# Fitting a nanobody to a mixed polar and nonpolar site on zeste

The site considered here, on the regulatory protein zeste from Rhipicephalinae ticks, posed a problem of mixed chemistry. Its helices and loops placed aromatic and methionine side chains beside charged and polar groups, so a binder had to cover greasy surface without leaving buried polar atoms unpartnered. All structures and outcomes were computed, and none was measured.

Target sequence: MEKKKINFSEEERAVLLDLLSRHRSVVENKRTDAASASRKRDSWKKIEDEFNSRHNVTPRKWTQLKKCWENMKDKWRRRNAEDMRERFATGGGTPPSSEMTDELQRVGDIASHMAVRLPNP

Starting nanobody: QVQLQESGGGLVQPGGSLRLSCAASGSLFSFNIMGWYRQAPGKQRELVAAINQAGDTMYADSVKGRFTISRDNAKNTVYLQMNSLKPEDTAVYYCTAFSLPRRRIYWGQGTQVTVSS

In silico complex, binder last:
Amino acid sequence: MEKKKINFSEEERAVLLDLLSRHRSVVENKRTDAASASRKRDSWKKIEDEFNSRHNVTPRKWTQLKKCWENMKDKWRRRNAEDMRERFATGGGTPPSSEMTDELQRVGDIASHMAVRLPNP
Amino acid sequence: QVQLQESGGGLVQPGGSLRLSCAASGSLFSFNIMGWYRQAPGKQRELVAAINQAGDTMYADSVKGRFTISRDNAKNTVYLQMNSLKPEDTAVYYCTAFSLPRRRIYWGQGTQVTVSS
Repeated sequence: MEKKKINFSEEERAVLLDLLSRHRSVVENKRTDAASASRKRDSWKKIEDEFNSRHNVTPRKWTQLKKCWENMKDKWRRRNAEDMRERFATGGGTPPSSEMTDELQRVGDIASHMAVRLPNP
Repeated sequence: QVQLQESGGGLVQPGGSLRLSCAASGSLFSFNIMGWYRQAPGKQRELVAAINQAGDTMYADSVKGRFTISRDNAKNTVYLQMNSLKPEDTAVYYCTAFSLPRRRIYWGQGTQVTVSS
């Protein structure tokens, strides 16, 4: 079976982040017991149904949505590592303002289990 | 306003342990980097340890293997477990937190750690 490679659009990633924010207590739970695994699968299936019900998305399987989330987390982890090195490497100036996008900040809020993201000033 | 409050400092014998805590209040967001600096009398303030949201850590060479930094993002709190304390660890320890979206560095008031016989 030939697999189609489709990049997620900015809008699709925003939809996914909205859904993940509502399910983060389950999908980002570190527990591995059978009950937790079942709840995670149920949450991903619900995310799939809700994602595919939205306008302006390409229908996706929950496994593709999970892979997209993992890729966003990887990008967020890499940016965190870069920020750490830049912040403490030298007595240099202000970090570049564009390196932590609103999208990556949302990824961090979900992955780090923050309760609510504050509005931008 | 965001405020950082350190706790857990004090007097301890050489070889002893202390656990510092720093809670951030007035914020409902996670900080990109949290950490600890220290300043001994007559010396410049120096980095002790730092930790980012992803859990990556950085330590001063002088404390590697003895100090462990950790954080609880849900509580906006950073910890420093200090083991095998030496007299040269005596200093005021300052909590720090960095918010990239706000481009702000926040500092606590400091807590005294004294390692003495």

Numbering is sequential along each chain and follows no antibody scheme.

At the start, binder Ile33, Tyr37, Leu47, Ala50 and Met58 gathered around target Phe88. Binder Asn52, Gln53 and Ala54, in the CDR2 loop, covered target Trp76 and Asn80, while CDR3 reached target Pro95, Met100 and Gln105. Each trial modified the working design, meaning the best design up to that point.

## Trial 1: Ile33Gln/Ala54Leu/Phe98Trp

If Ile33Gln/Ala54Leu/Phe98Trp were made, the prediction ran, binding would probably be compromised. Binder Ile33 had rested against target Met84, Arg87 and Phe88, whereas glutamine only grazed the surface. Binder Leu54 exchanged target Asn80 for Arg77 and Ala111, and binder Asn52 lost its hydrogen bond to the target backbone. These losses may have outweighed the new contact between binder Trp98 and target Arg87.

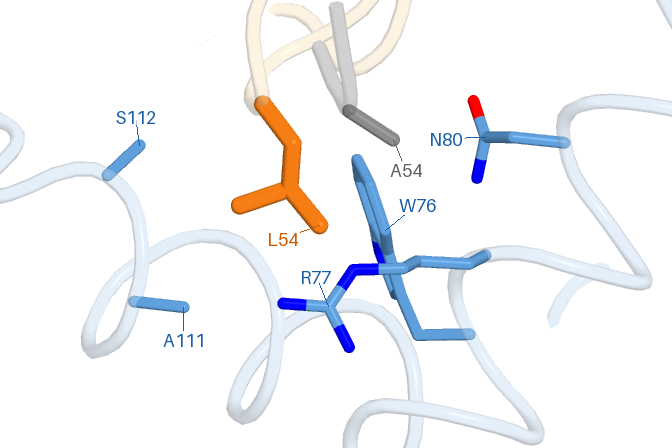
Ala54Leu, with the old side chain gray, the new one orange and target residues, including Trp76, Arg77, Asn80 and Ala111, blue. The close-ups each come from a single predicted structure, whose polar contacts are dashed; the text goes by what most predictions agree on, which may be fewer bonds.

## Trial 2: Ala54Val/Phe98Tyr

With Ala54Val/Phe98Tyr, the modelled binder appeared to bind less tightly. Binder Val54 touched target Arg77 in place of Asn80, while binder Tyr98 kept target Pro95 and added Arg87 and Pro96. Binder Tyr37 also gained a hydrogen bond, so the contacts did not readily explain the decline.

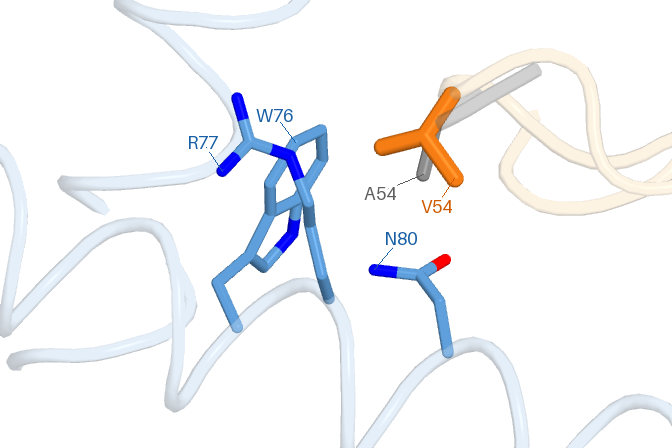
Ala54Val beside target Trp76, Arg77 and Asn80.

## Trial 3: Leu28Ser/Phe98Glu/Arg103Asp

The predicted effect of Leu28Ser/Phe98Glu/Arg103Asp on binding was positive. In CDR3, Glu98 replaced a nonpolar contact at target Pro95 with a salt bridge to target Arg87. Binder positions 28 and 103, marginal before, made no lasting contact, while binder Ser30, Asn32 and Tyr37 gained hydrogen bonds. Charge pairing was a plausible cause, though this trial did not isolate it. All three substitutions entered the working design.

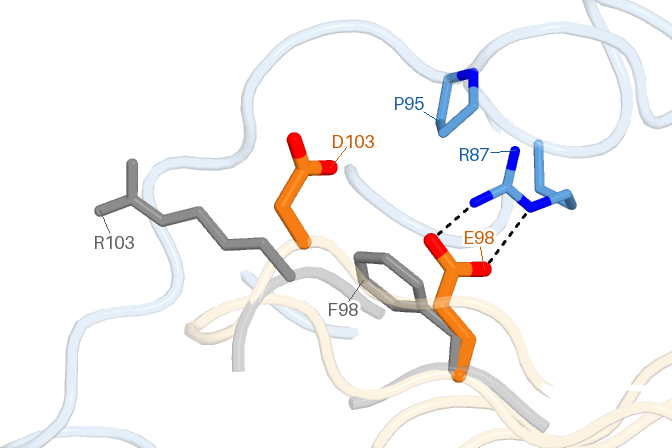
Phe98Glu/Arg103Asp with target Arg87 and Pro95, the old binder overlaid on the new pose.

## Trial 4: Asp56Trp/Tyr59Phe/Leu100Phe

Should the binder carry Asp56Trp/Tyr59Phe/Leu100Phe, its affinity was expected to fall sharply. Binder Trp56 settled against target Ala81, and binder position 59 stayed peripheral. Binder Phe100 kept leucine's contacts with target Asp83 and Met100 but lost target Ser98. Binder Tyr37 lost its hydrogen bond, and binder Gln53 traded bonds to target Gln105 and Asp109 for one to Trp76. The added bulk may have disturbed these polar pairings.

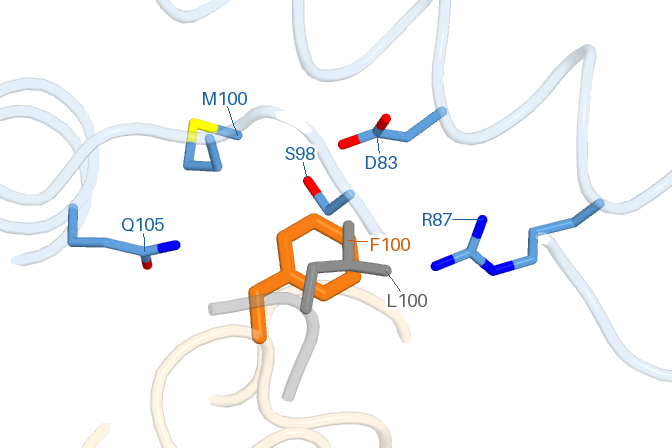
Leu100Phe among target Asp83, Arg87, Ser98, Met100 and Gln105.

## Trial 5: Pro101Arg

In the prediction, the Pro101Arg variant seemed to bind about as strongly as the working design. Proline had leaned on target Met100. In a shifted pose, the arginine residue formed a backbone hydrogen bond there and a salt bridge with target Asp102. However, binder Asn32 and Gln53 lost their bonds to target Gln105, suggesting that gains and losses cancelled. Proline was retained.

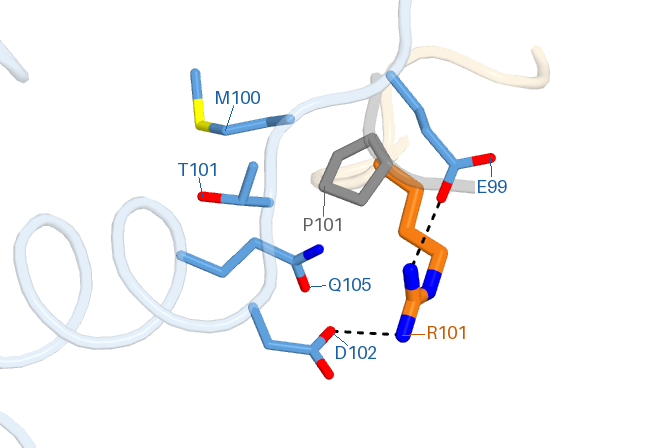
Pro101Arg near target Met100, Asp102 and Gln105.

## Trial 6: Ile33Arg/Gln53Leu

All told, the Ile33Arg/Gln53Leu variant was predicted to bind far more weakly. It could not be placed reliably, leaving its contacts unknown. Binder Ile33 had touched target Asp83, and binder Gln53 had hydrogen-bonded to target Gln105 and Asp109. A leucine side chain cannot make such bonds, and arginine may have been unwelcome near target Arg87.

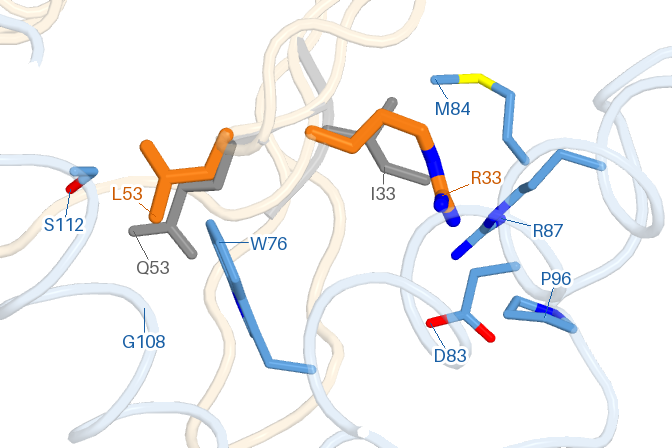
Ile33Arg/Gln53Leu with target Trp76, Asp83, Met84 and Arg87.

## Trial 7: Glu98Phe/Asp103Tyr

If Glu98Phe/Asp103Tyr were introduced, binding would probably be severely compromised, according to the model. Binder Phe98 lay against target Arg87 but could not reproduce the salt bridge. Binder Tyr103 reached target Thr94, Pro95 and Pro96, where aspartate had held nothing. The extra packing apparently failed to repay the lost charge pair and the lost hydrogen bonds of binder Ser30, Asn32 and Gln53.

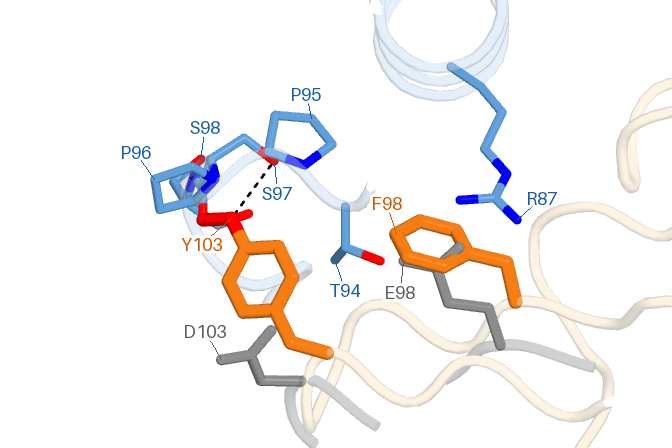
Glu98Phe/Asp103Tyr with target Arg87, Thr94, Pro95 and Pro96.

## Trial 8: Gln53Asn/Gly55Arg

With Gln53Asn/Gly55Arg, the binder appeared in the prediction to bind much less tightly. Binder Asn53 still touched target Trp76 and added Ser112, but lacked glutamine's hydrogen bonds to target Gln105 and Asp109, perhaps because it is a methylene shorter. Binder Arg55, like the glycine before it, found no stable partner and may have restricted the loop's backbone.

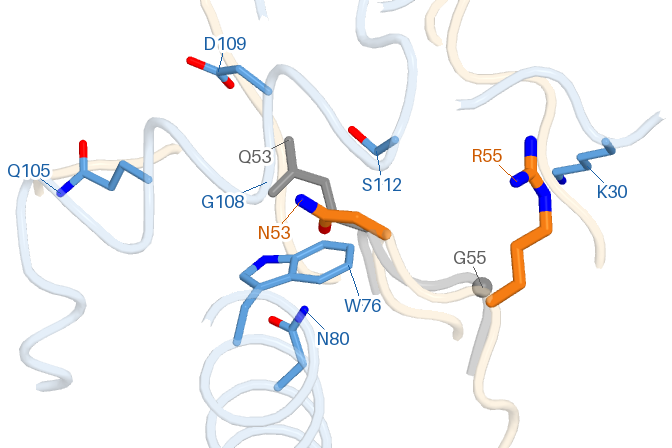
Gln53Asn/Gly55Arg with target Trp76, Gln105, Asp109 and Ser112.

## Trial 9: Glu98Phe

The computed effect of Glu98Phe alone was strongly negative. The ring contacted target Arg87 and Pro95, and binder Ile33 gained packing, but the salt bridge vanished along with hydrogen bonds from binder Asn32 and Tyr37. This reversal isolated position 98: the working design depended on glutamate, probably because its carboxylate complemented the arginine's positive charge.

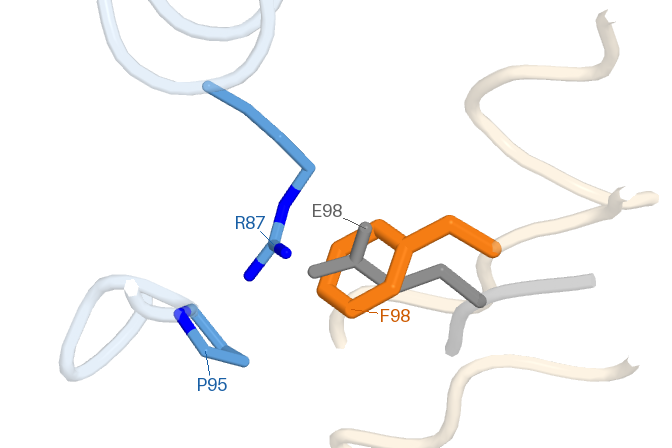
Glu98Phe beside target Arg87 and Pro95.

## Trial 10: Ser30Arg/Arg102Thr

Should the binder carry Ser30Arg/Arg102Thr, its affinity was expected to rise. In CDR1, Ser30 had hydrogen-bonded to target Asp109. The longer, cationic arginine formed a salt bridge with that residue and a hydrogen bond to target Gln105, while binder Asn32 switched to target Asp83. Binder position 102 made no persistent contact either way, so Arg30 was the likelier contributor, though untested alone. Both substitutions were carried forward.

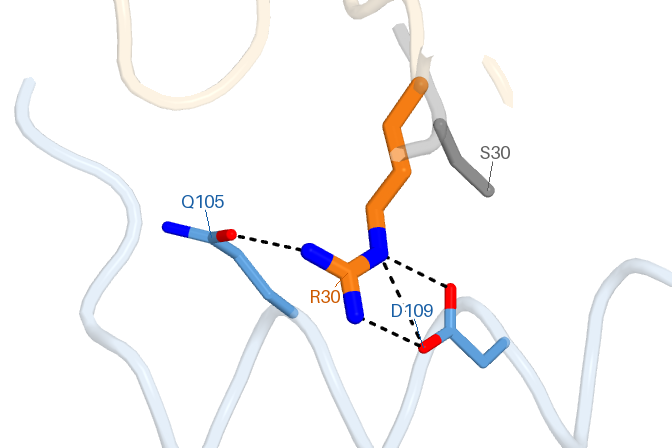
Ser30Arg beside target Gln105 and Asp109.

## Trial 11: Met58Ile/Pro101Leu/Thr102Ser

As modelled, the Met58Ile/Pro101Leu/Thr102Ser variant seemed to bind far less strongly than the working design. No dependable pose emerged. Binder Met58 had covered target Met84 and Phe88, while the two CDR3 residues had made little or no contact. Shorter, branched isoleucine may have fitted that patch poorly, or removing proline may have loosened the loop.

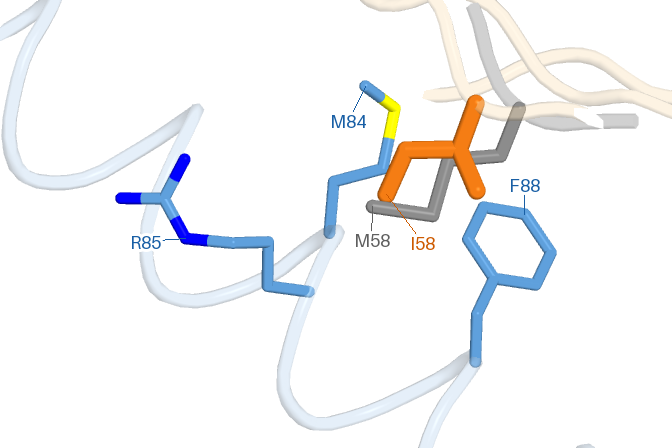
Met58Ile with target Met84, Arg85 and Phe88.

## Trial 12: Ile51Thr/Asn52Met/Ala54Val

All told, the Ile51Thr/Asn52Met/Ala54Val variant was computed to bind much more weakly, and its placement was uncertain. Binder Ile51 had only brushed target Met84, but binder Asn52 had hydrogen-bonded to the backbone of target Asn80, and a methionine side chain lacks the necessary donor. Valine may also have crowded the spot where binder Ala54 met target Trp76 and Asn80.

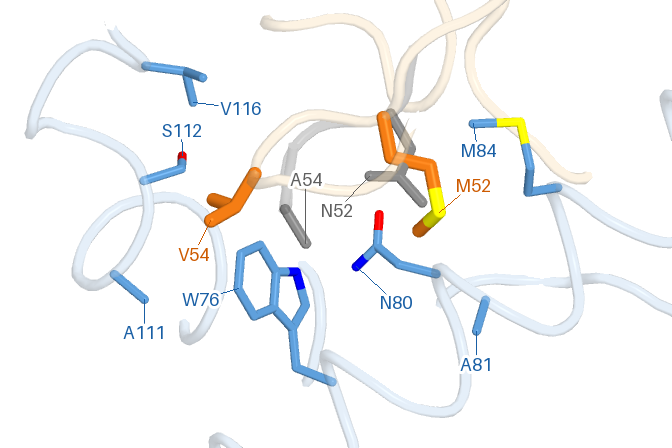
Asn52Met/Ala54Val overlaid on the earlier pose, with target Trp76, Asn80 and Met84.

## Trial 13: Leu100Pro

If Leu100Pro were made, predicted binding would probably suffer. The binder's leucine had nestled against target Met100, whereas proline merely skimmed target Gln105. Binder Asn32 also lost its bond to target Asp83. Proline likely lacked the reach for the methionine and may have constrained CDR3.

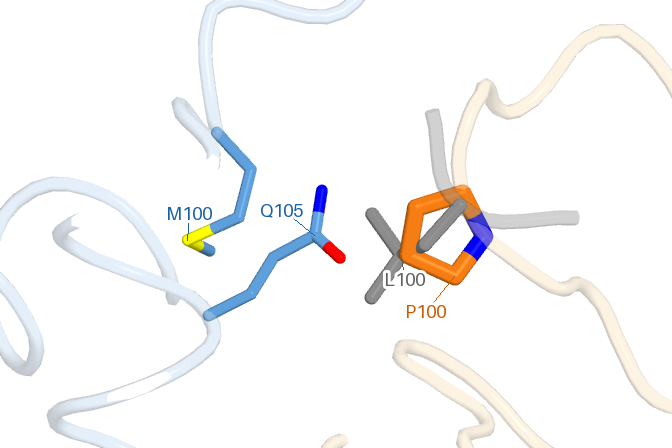
Leu100Pro near target Met100 and Gln105.

## Trial 14: Arg30His/Ile33Thr/Gln53His

With Arg30His/Ile33Thr/Gln53His, the modelled binder appeared to hold the target far less tightly. Without a trustworthy pose, only the old contacts offered clues. Histidine, mostly neutral, was probably a poor replacement for binder Arg30 opposite target Asp109. Threonine offered less nonpolar surface than binder Ile33 had presented to target Asp83, Met84 and Arg87, and replacing binder Gln53 altered a neighbor of target Trp76.

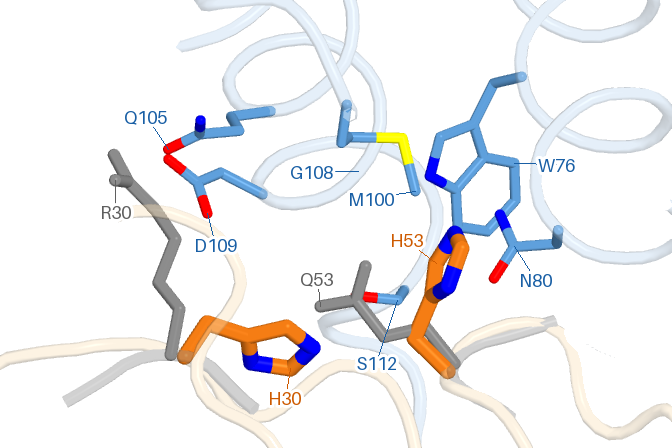
Arg30His/Gln53His overlaid on the earlier pose, with target Trp76, Gln105 and Asp109.

## Trial 15: Ile105Leu

The predicted effect of Ile105Leu was negative. Binder Ile105 had lightly touched target Gly92 and Gly93, and leucine kept no consistent contact. Binder Met58 also parted from target Met84. Moving the side chain's branch point may have acted indirectly, but the contacts gave no clear mechanism.

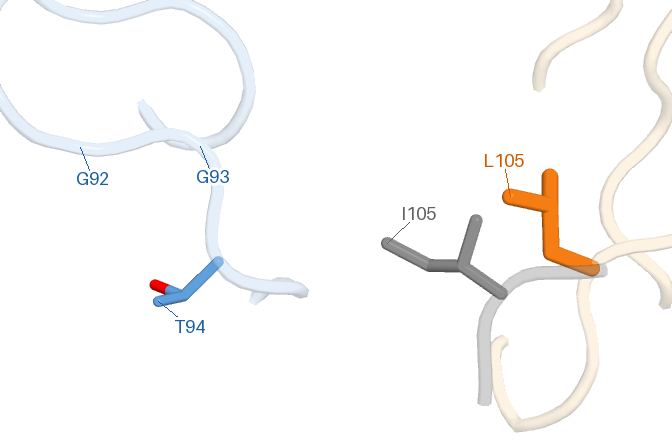
Ile105Leu near target Gly92, Gly93 and Thr94.

## Trial 16: Ile51Phe

Should the binder carry Ile51Phe, its affinity was predicted to rise. Isoleucine had scarcely reached target Met84, whereas phenylalanine, in a shifted pose, met target Met114. Aromatic rings often pair well with methionine. The binder's framework also engaged further, with Tyr37 against target Gly92 and Leu47 bonding backbone to backbone with target Gly91. These gains apparently outweighed hydrogen bonds lost by binder Arg30 and Asn32, and Phe51 joined the working design.

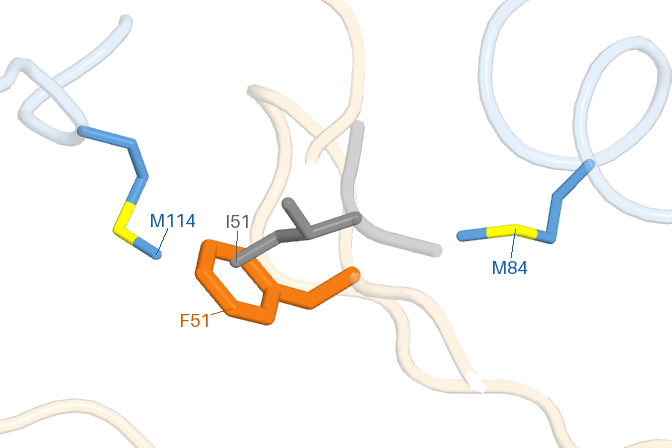
Ile51Phe with target Met84 and Met114.

## Trial 17: Ser27Trp/Phe31Tyr/Phe51Asp

By prediction, the Ser27Trp/Phe31Tyr/Phe51Asp variant seemed to bind far less strongly than the working design. Binder Phe31 and Phe51 had both contacted target Met114, and in the altered pose neither replacement did. Binder Trp27 found no partner, and binder Ile33 left target Met84. Uncovering the methionines and bringing in a carboxylate near Met84 were plausible costs.

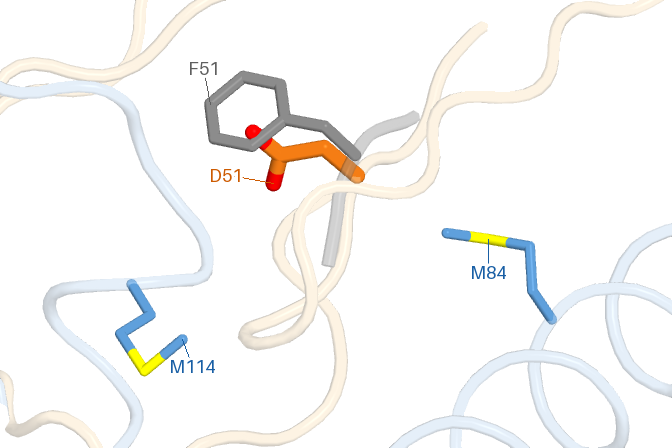
Phe51Asp with target Met84 and Met114.

## The resulting design

The best design came from trial 16 and carried Leu28Ser/Ser30Arg/Ile51Phe/Phe98Glu/Arg102Thr/Arg103Asp. It was predicted to bind far better than the starting nanobody, with a confidently modelled interface.

Final sequence: QVQLQESGGGLVQPGGSLRLSCAASGSSFRFNIMGWYRQAPGKQRELVAAFNQAGDTMYADSVKGRFTISRDNAKNTVYLQMNSLKPEDTAVYYCTAESLPTDRIYWGQGTQVTVSS

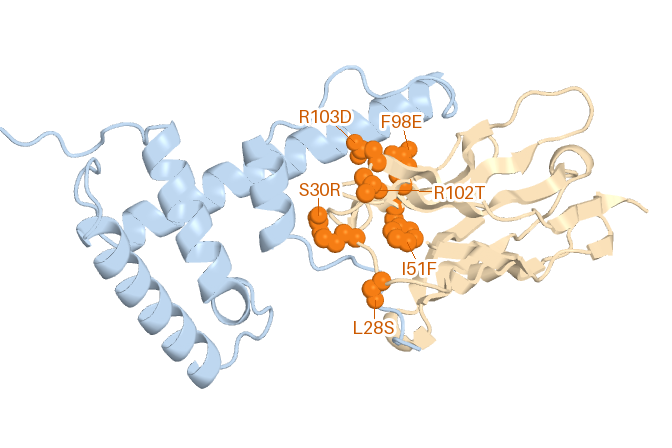
The final complex, with the target pale blue, the binder pale orange and side chains that differ from the start as orange spheres.

## What this target wanted from a binder

The predictions favored complementary charges: glutamate at binder position 98 for target Arg87 and, less firmly established, arginine at binder position 30 for target Asp109. They also favored nonpolar cover, with binder Ile33, Leu47, Ala50 and Met58 over the target's Met84 and Phe88 patch, and binder Phe31 and Phe51 against target Met114. Single substitutions supported binder Glu98 and Phe51, as well as Leu100 over proline and Ile105 over leucine.

Around target Trp76 and Asn80, the favored binder kept the amides Asn52 and Gln53 and a small Ala54, although alternatives were tried only in combination. Binder Tyr37 and Leu47 hydrogen-bonded to the backbone of the target's glycine-rich loop.

The predictions counselled against trading the salt bridge at binder position 98 for aromatic packing. More tentatively, they disfavored polar residues at binder positions 33 and 51, extra bulk at 54, and new contacts bought at the expense of the existing nonpolar cover.